# Minibinder variants against translation initiation factor IF-3

Target, translation initiation factor IF-3: MKGGKRTQKAADKNRINEQITGVDEVRLIGTDGEQAGVVSINEALDAAAEAGVDLVEMSPNAEPPVCRLMDYGKFLFEKSKEQKEQKKKQKQIQVKEVKFRPGTDEGDYQVKLRNLRRFLEGGDKTKVTIRFRGREMAHQELGIELLNRVKNDLEEISIVESFPRRAEGRQMIMVLAPNKK

Starting minibinder: MEYRERLRLVARAAARKGAETARRVLEYGREYAERSALYIGDPEEYAERVNFFLRLLYRRFVAQ

Folding the sequences together gives this model.
Amino acid sequence: MKGGKRTQKAADKNRINEQITGVDEVRLIGTDGEQAGVVSINEALDAAAEAGVDLVEMSPNAEPPVCRLMDYGKFLFEKSKEQKEQKKKQKQIQVKEVKFRPGTDEGDYQVKLRNLRRFLEGGDKTKVTIRFRGREMAHQELGIELLNRVKNDLEEISIVESFPRRAEGRQMIMVLAPNKK
Amino acid sequence: MEYRERLRLVARAAARKGAETARRVLEYGREYAERSALYIGDPEEYAERVNFFLRLLYRRFVAQ
């Protein structure tokens, strides 16, 4: 078995130019979409060279295969751009919540901080929620101190969108968004 | 520039067919490489794609 360090991009690509092997004739489509009919592979390669573009195999399973004259790099660039735009429209930014108590110990704090870091690095907004119970409401300053600690610990990878002044509904909620680099 | 030396070699070979052929090869090769730089960010992919095009030029303007 050959080494596994080949680029995986070859599996997602069309054959172009000299990569188009095992084919005697192709249905050739020109740069403006005009059909040049069925031509030999050599005639198609000549046409690509004379037009200063690539010969791209679009439909390898057709008989004969369909090929088009185009700038393949531009085609891939525009295809990738369209795929990124579709993903943005379909995938919504998620808001992940991590809850703390005012008295969260150091071990638990670090576990939750790692979760927040993972979420932010993955592109999600985070809600950092401090939940007060019973007499803990008398010590809201501990919640603010904890939120400030989280803010400072995540400063390089986040932007504070909302920071609470006081508890509301026995919670304090800070919102962090991923930082743009 | 990696492609420039290879392009010059193809154009030198094409000059055996005439000065106009060599000029055409230089023009096409340079334009393809400059367009590709706008669209291909990966340096290895860029070099590979430009090399494929230079071979296409060699096949048409030198080997025939």

All structures and binding effects described here were computed rather than measured.

## Design 1: Y39Q+F52I+L56W

Predicted affinity fell sharply after Y39Q+F52I+L56W, so the starting sequence remained the working design. Binder Y39 had rested on target G73, K74 and F77, binder F52 on target I16, E18 and Q19, and binder L56 on target L45, A48 and A49. Three hydrophobic side chains changed together and no reliable complex emerged, so none could be singled out.

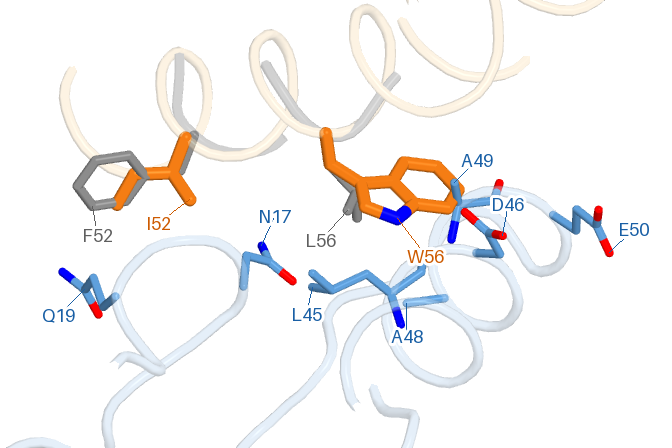
L56W and F52I overlaid on the earlier pose near target Q19, L45 and A49, with old side chains gray, new ones orange and target residues blue. These views use one predicted model apiece and draw its polar contacts as dashes; the text counts only contacts that most of the models share.

## Design 2: Y32K+L57V+R60Y

Relative to the working design, Y32K+L57V+R60Y was predicted to strongly disfavor complex formation. Binder Y32 had hydrogen-bonded to target D54, binder R60 had formed a salt bridge with target E50, and binder L57 had only grazed target A49. The variant's placement was uncertain, but tyrosine could not have supplied arginine's positive charge.

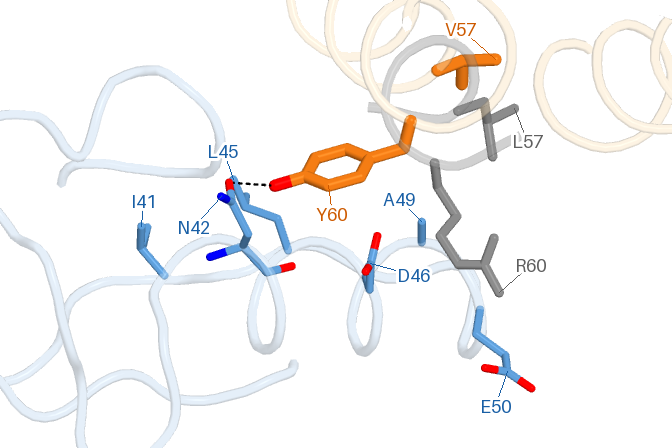
R60Y and L57V near target D46, A49 and E50.

## Design 3: R35H+Y39Q+R60H

Entry note: the R35H+Y39Q+R60H variant was predicted to bind less tightly than the working design. Binder R35 and R60 had paired with target D71 and E50, respectively. Histidine, shorter and mostly neutral, probably served these acids poorly, although the pose was unresolved and the binder's Y39 ring was also gone.

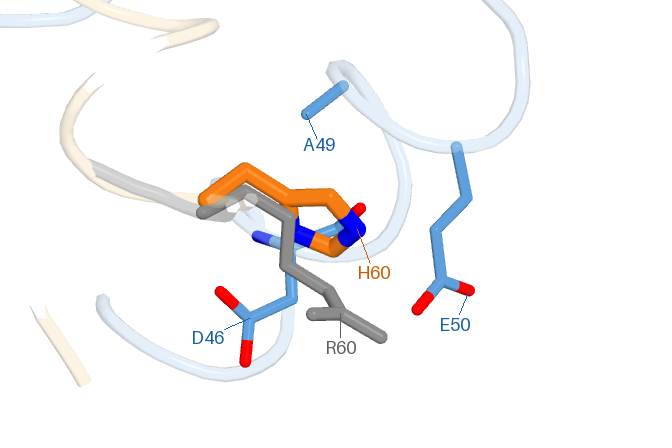
R60H overlaid on the earlier pose near target D46, A49 and E50.

## Design 4: Y28L

Predicted affinity rose greatly after Y28L, and this variant became the working design. Binder Y28 had lain against target E50 and hydrogen-bonded to its backbone, whereas leucine only brushed target A49, E50 and G52. Packing against target V53 passed from binder F53 to Y32. The smaller side chain may have let helix 2 settle better, but the contacts alone did not explain so large a gain.

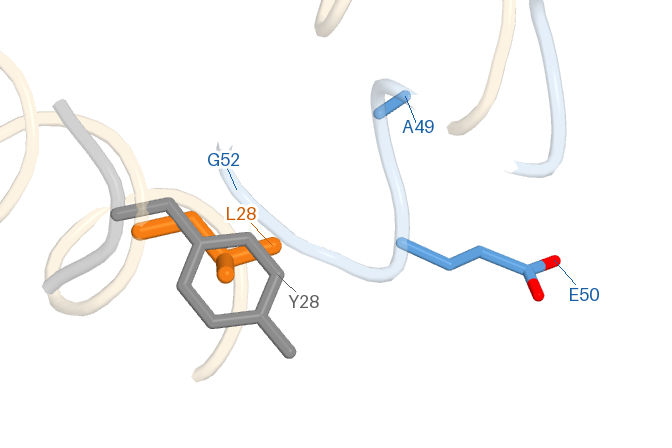
Y28L near target A49, E50 and G52.

## Design 5: Y39N

Compared with the working design, Y39N disfavored the modelled complex. Asparagine still touched target G73, K74 and F77, but binder Y32 lost contact with target V53. A small polar amide probably covered the target's glycine, lysine chain and phenyl ring less well than an aromatic ring had.

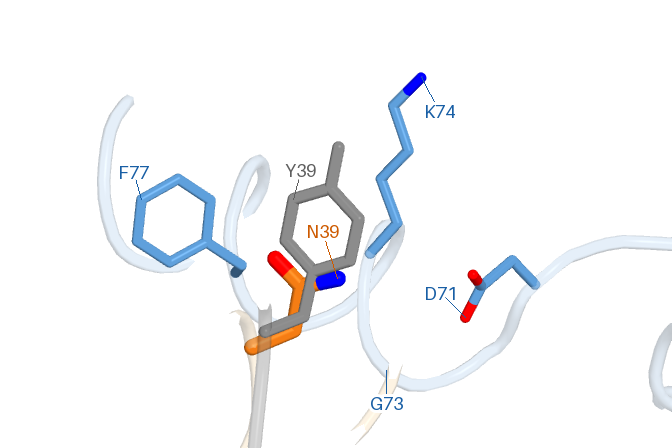
Y39N near target G73, K74 and F77.

## Design 6: R24E+Y32L+F53V

Entry note: R24E+Y32L+F53V was predicted to bind far less tightly than the working design. Binder R24 had hydrogen-bonded to the backbone of target E50, while binder Y32 and F53 had covered target G52, V53 and D54. No dependable pose remained. An acid placed near target E50 and the removal of two rings could each have contributed.

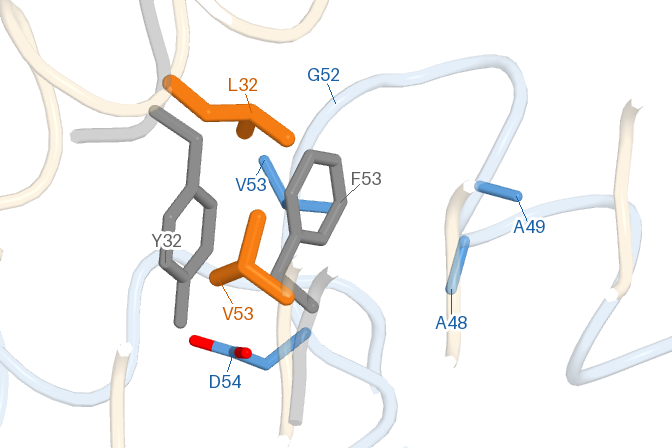
Y32L and F53V overlaid on the earlier pose near target G52, V53 and D54.

## Design 7: S36Q

Computed affinity held roughly steady after S36Q, and the working design stayed as it was. Serine had made no stable contact, whereas the longer glutamine reached target D71 with a hydrogen bond. That gain may have been offset as binder Y32, I40 and R49 lost their packing against target V53, G73 and Y72, respectively.

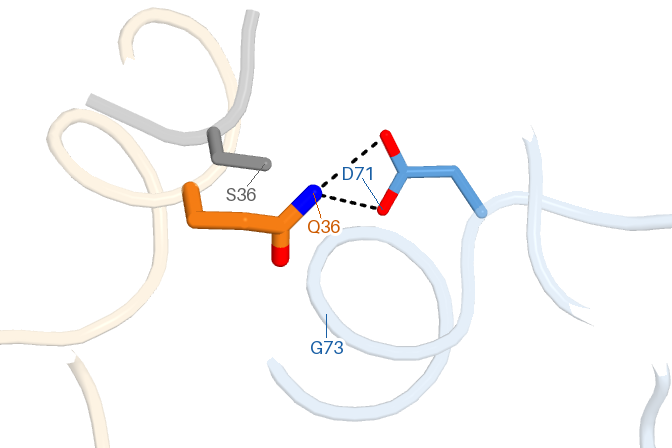
S36Q near target D71 and G73.

## Design 8: Y3W

Relative to the working design, Y3W left predicted complex formation essentially unaffected and was not adopted. Neither aromatic side chain at this helix 1 position made lasting contact with the target.

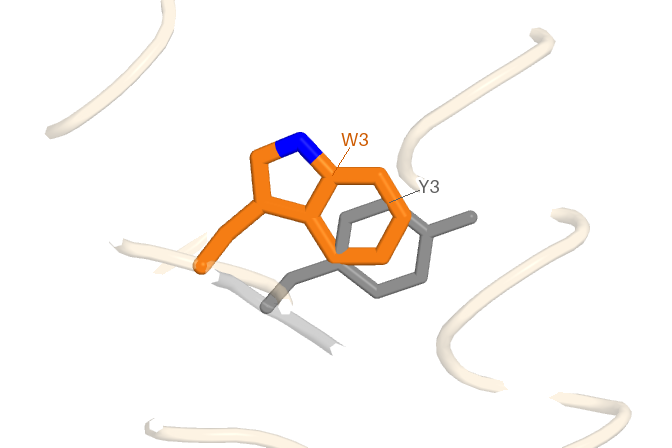
Y3W, with no target residue close enough to draw.

## Design 9: R35P

Entry note: the R35P variant was expected to bind much less tightly than the working design. Binder R35 had linked the backbone of target G52 with the carboxylate of target D71. Proline could offer neither the hydrogen bond nor the charge and may also have distorted helix 2, though no trustworthy complex was available to check.

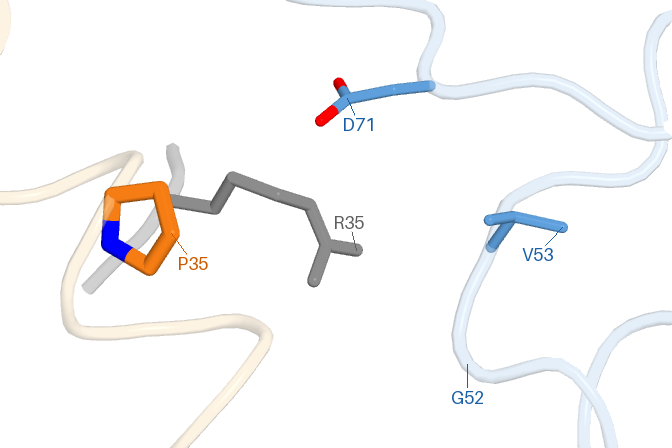
R35P overlaid on the earlier pose near target G52, V53 and D71.

## Design 10: R49Y

Predicted affinity dropped steeply from that of the working design after R49Y. Binder R49, on helix 3, had leaned against target Y72. A rigid ring may not have fitted where the flexible arginine had, but the variant could not be placed reliably.

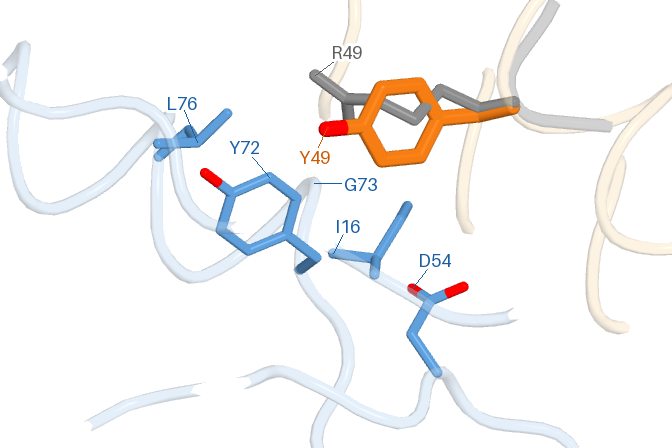
R49Y overlaid on the earlier pose near target I16, D54 and Y72.

## Design 11: R59M+R60N+F61L

Against the working design, R59M+R60N+F61L strongly disfavored the computed complex. Binder R59 and R60 had formed salt bridges with D46 and E50 on one face of a target helix, which binder F61 had only skimmed. Removing both charges was a plausible cause, although the changes were not separated and the binding mode was unclear.

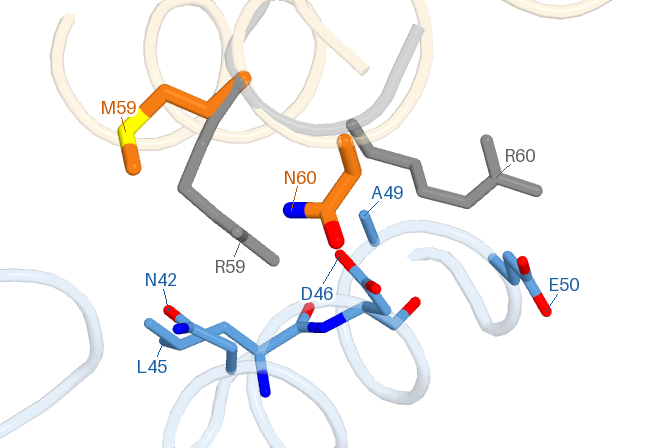
R59M and R60N overlaid on the earlier pose near target L45, D46 and E50.

## Design 12: L28F+R35A+L57M

Entry note: L28F+R35A+L57M was modelled as binding far more weakly than the working design. Binder L28 and L57 had made only light contact around target A49, and alanine could not reproduce binder R35's bonds to target G52 and D71. Without a credible pose, that loss could not be distinguished from possible crowding at the other two positions.

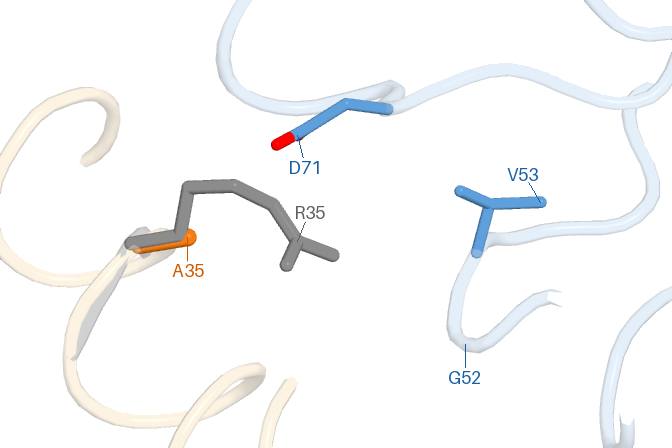
R35A overlaid on the earlier pose near target G52, V53 and D71.

## Design 13: F53W+R55L+R60M

Computed affinity fell far below that of the working design after F53W+R55L+R60M. Binder F53 had sat against target G52, where tryptophan may have been too large. The other changes removed the binder charges paired with target E18 and E50. The geometry was uncertain, as was each change's share of the loss.

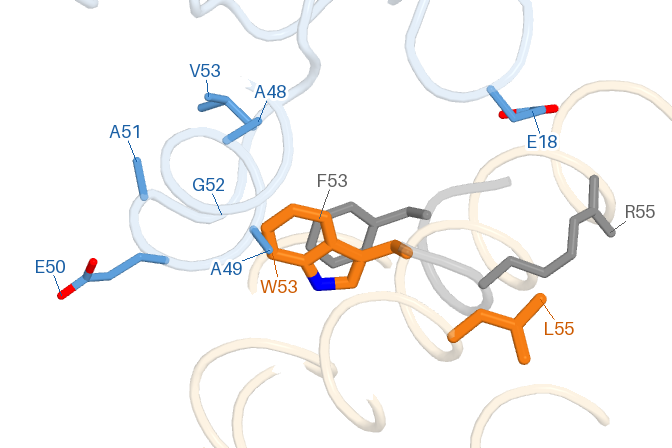
F53W and R55L near target E18, G52 and V53.

## Design 14: Y32L

Relative to the working design, Y32L was predicted to disfavor complex formation. Tyrosine had covered target V53 and D54 and hydrogen-bonded to the latter, whereas leucine scarcely reached target G52. Binder R49 traded packing against target Y72 for salt bridges with target D54 and D71, binder F53 picked up target V53, and binder I40 left target G73. The new contacts apparently did not make up for those lost.

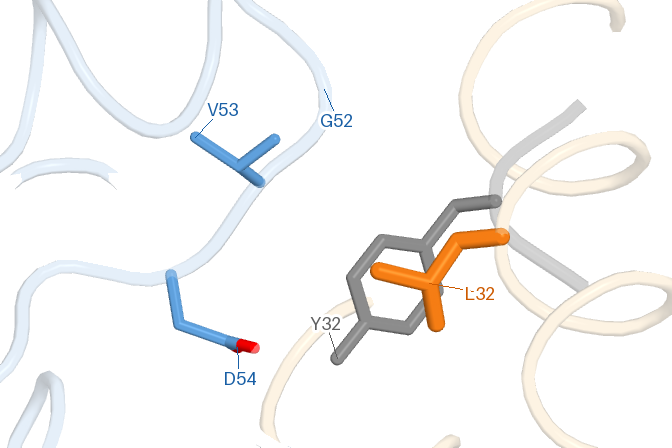
Y32L near target G52, V53 and D54.

## Design 15: Y32F+R35M+R60W

Entry note: Y32F+R35M+R60W was predicted to bind much more weakly than the working design. The changes stripped the binder of the hydroxyl and two charges that had engaged target D54, D71 and E50. No convincing complex resulted, suggesting that hydrophobic bulk could not replace this set of polar partners.

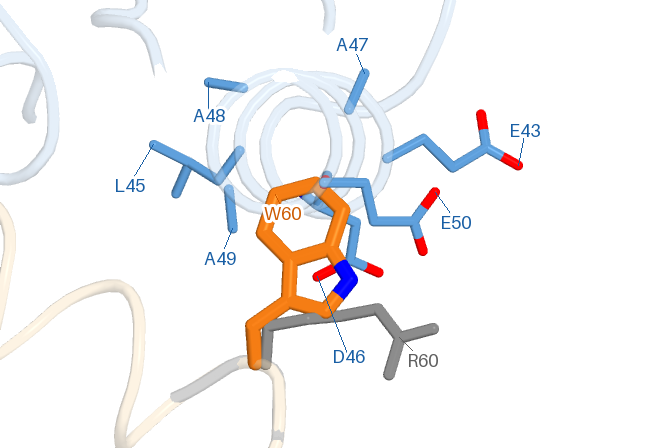
R60W overlaid on the earlier pose near target D46, A49 and E50.

## Design 16: R60E

Predicted affinity decreased sharply after R60E, with the working design as reference. Arginine had stretched across target D46, A49 and E50, pairing with the last. Glutamate probably turned attraction into repulsion between these two acids, though the variant's pose was undetermined.

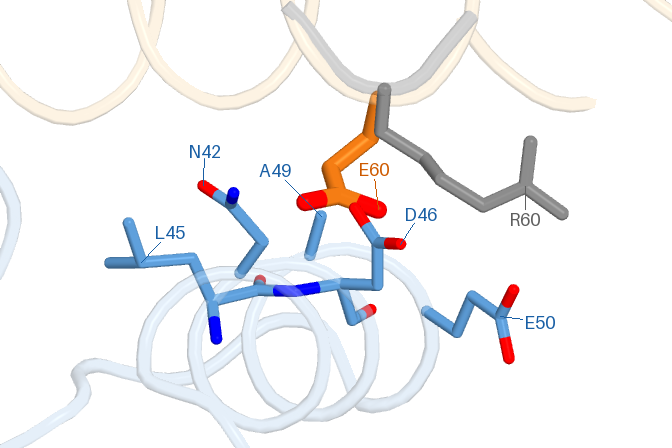
R60E overlaid on the earlier pose near target D46, A49 and E50.

## Design 17: Y39Q+F52E+R59S

Compared with the working design, Y39Q+F52E+R59S heavily disfavored predicted complex formation. The binder lost its ring against target F77 and its charged partner for target D46, and gained an acid where F52 had touched target E18. Any of these could have mattered, and no well-defined complex was obtained.

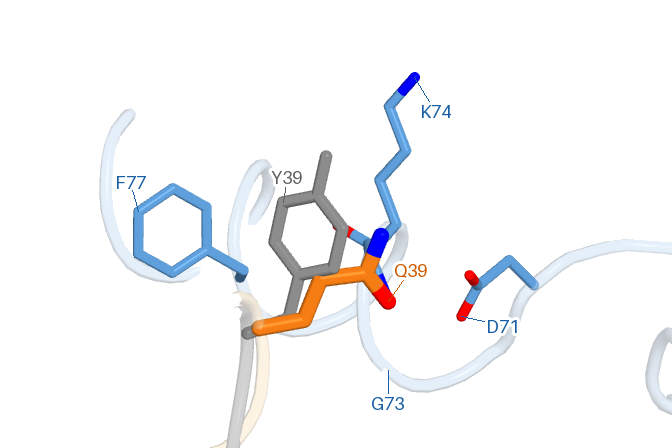
Y39Q overlaid on the earlier pose near target G73, K74 and F77.

## Design 18: Y3W+S36Q+F52M

Entry note: Y3W+S36Q+F52M was predicted to bind far more tightly than the working design and replaced it. Binder F52 had touched target E18 and Q19, while the flexible methionine lay along target I16, N17, E18 and Q19. Binder Q36 again hydrogen-bonded to target D71, this time with binder Y32 staying on target V53. Binder W3 made no stable contact, and binder I40 lost target G73. Since Y3W and S36Q had each been neutral, a better fit of methionine to this loop was plausible. F52M was never tried alone, however, so the changes may have acted jointly.

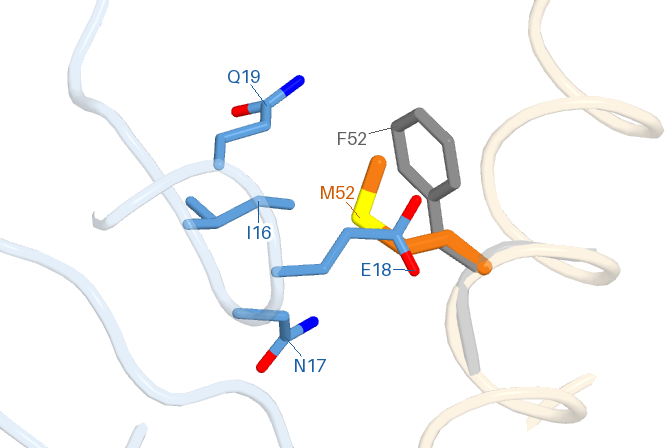
F52M near target I16, N17, E18 and Q19, with the old binder overlaid on the new pose.

## The resulting design and what the predictions favor

The best design overall carried Y3W+Y28L+S36Q+F52M and was predicted to bind far better than the start, in a confidently modelled complex.

Final sequence: MEWRERLRLVARAAARKGAETARRVLELGREYAERQALYIGDPEEYAERVNMFLRLLYRRFVAQ

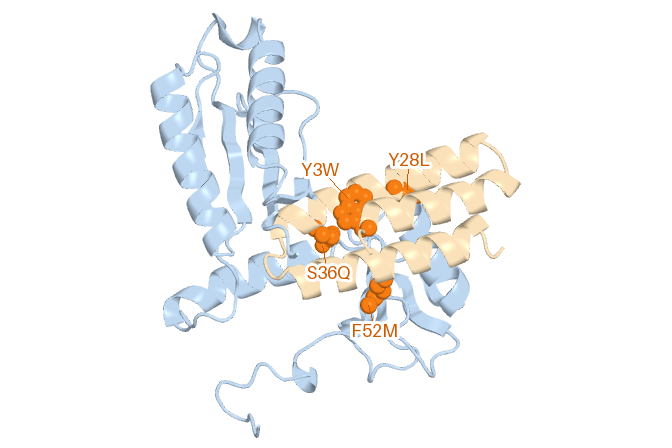
The whole final complex, with the target pale blue, the binder pale orange and the side chains changed by Y3W+Y28L+S36Q+F52M as orange spheres.

The predictions favor a binder whose helices 2 and 3 meet the target's acids with positive charges and hydrogen-bond donors. Binder R35, R55, R59 and R60 pair with target D71, E18, D46 and E50, respectively, although only positions 35 and 60 were changed alone. Binder Y32 supplies both packing and a hydroxyl for target D54.

Around these, the favored binder places Y39 against target G73, K74 and F77, keeps F53 over target G52, and sets L56 against target L45, A48 and A49. Leucine is preferred to tyrosine at binder position 28, and M52 is favored in the company of Q36 and W3.

Within the binder, the predictions argue against proline at 35, an acid at 60, tyrosine at 49, leucine at 32 and asparagine at 39. Every variant that removed a salt-bridging arginine also had weaker predicted binding.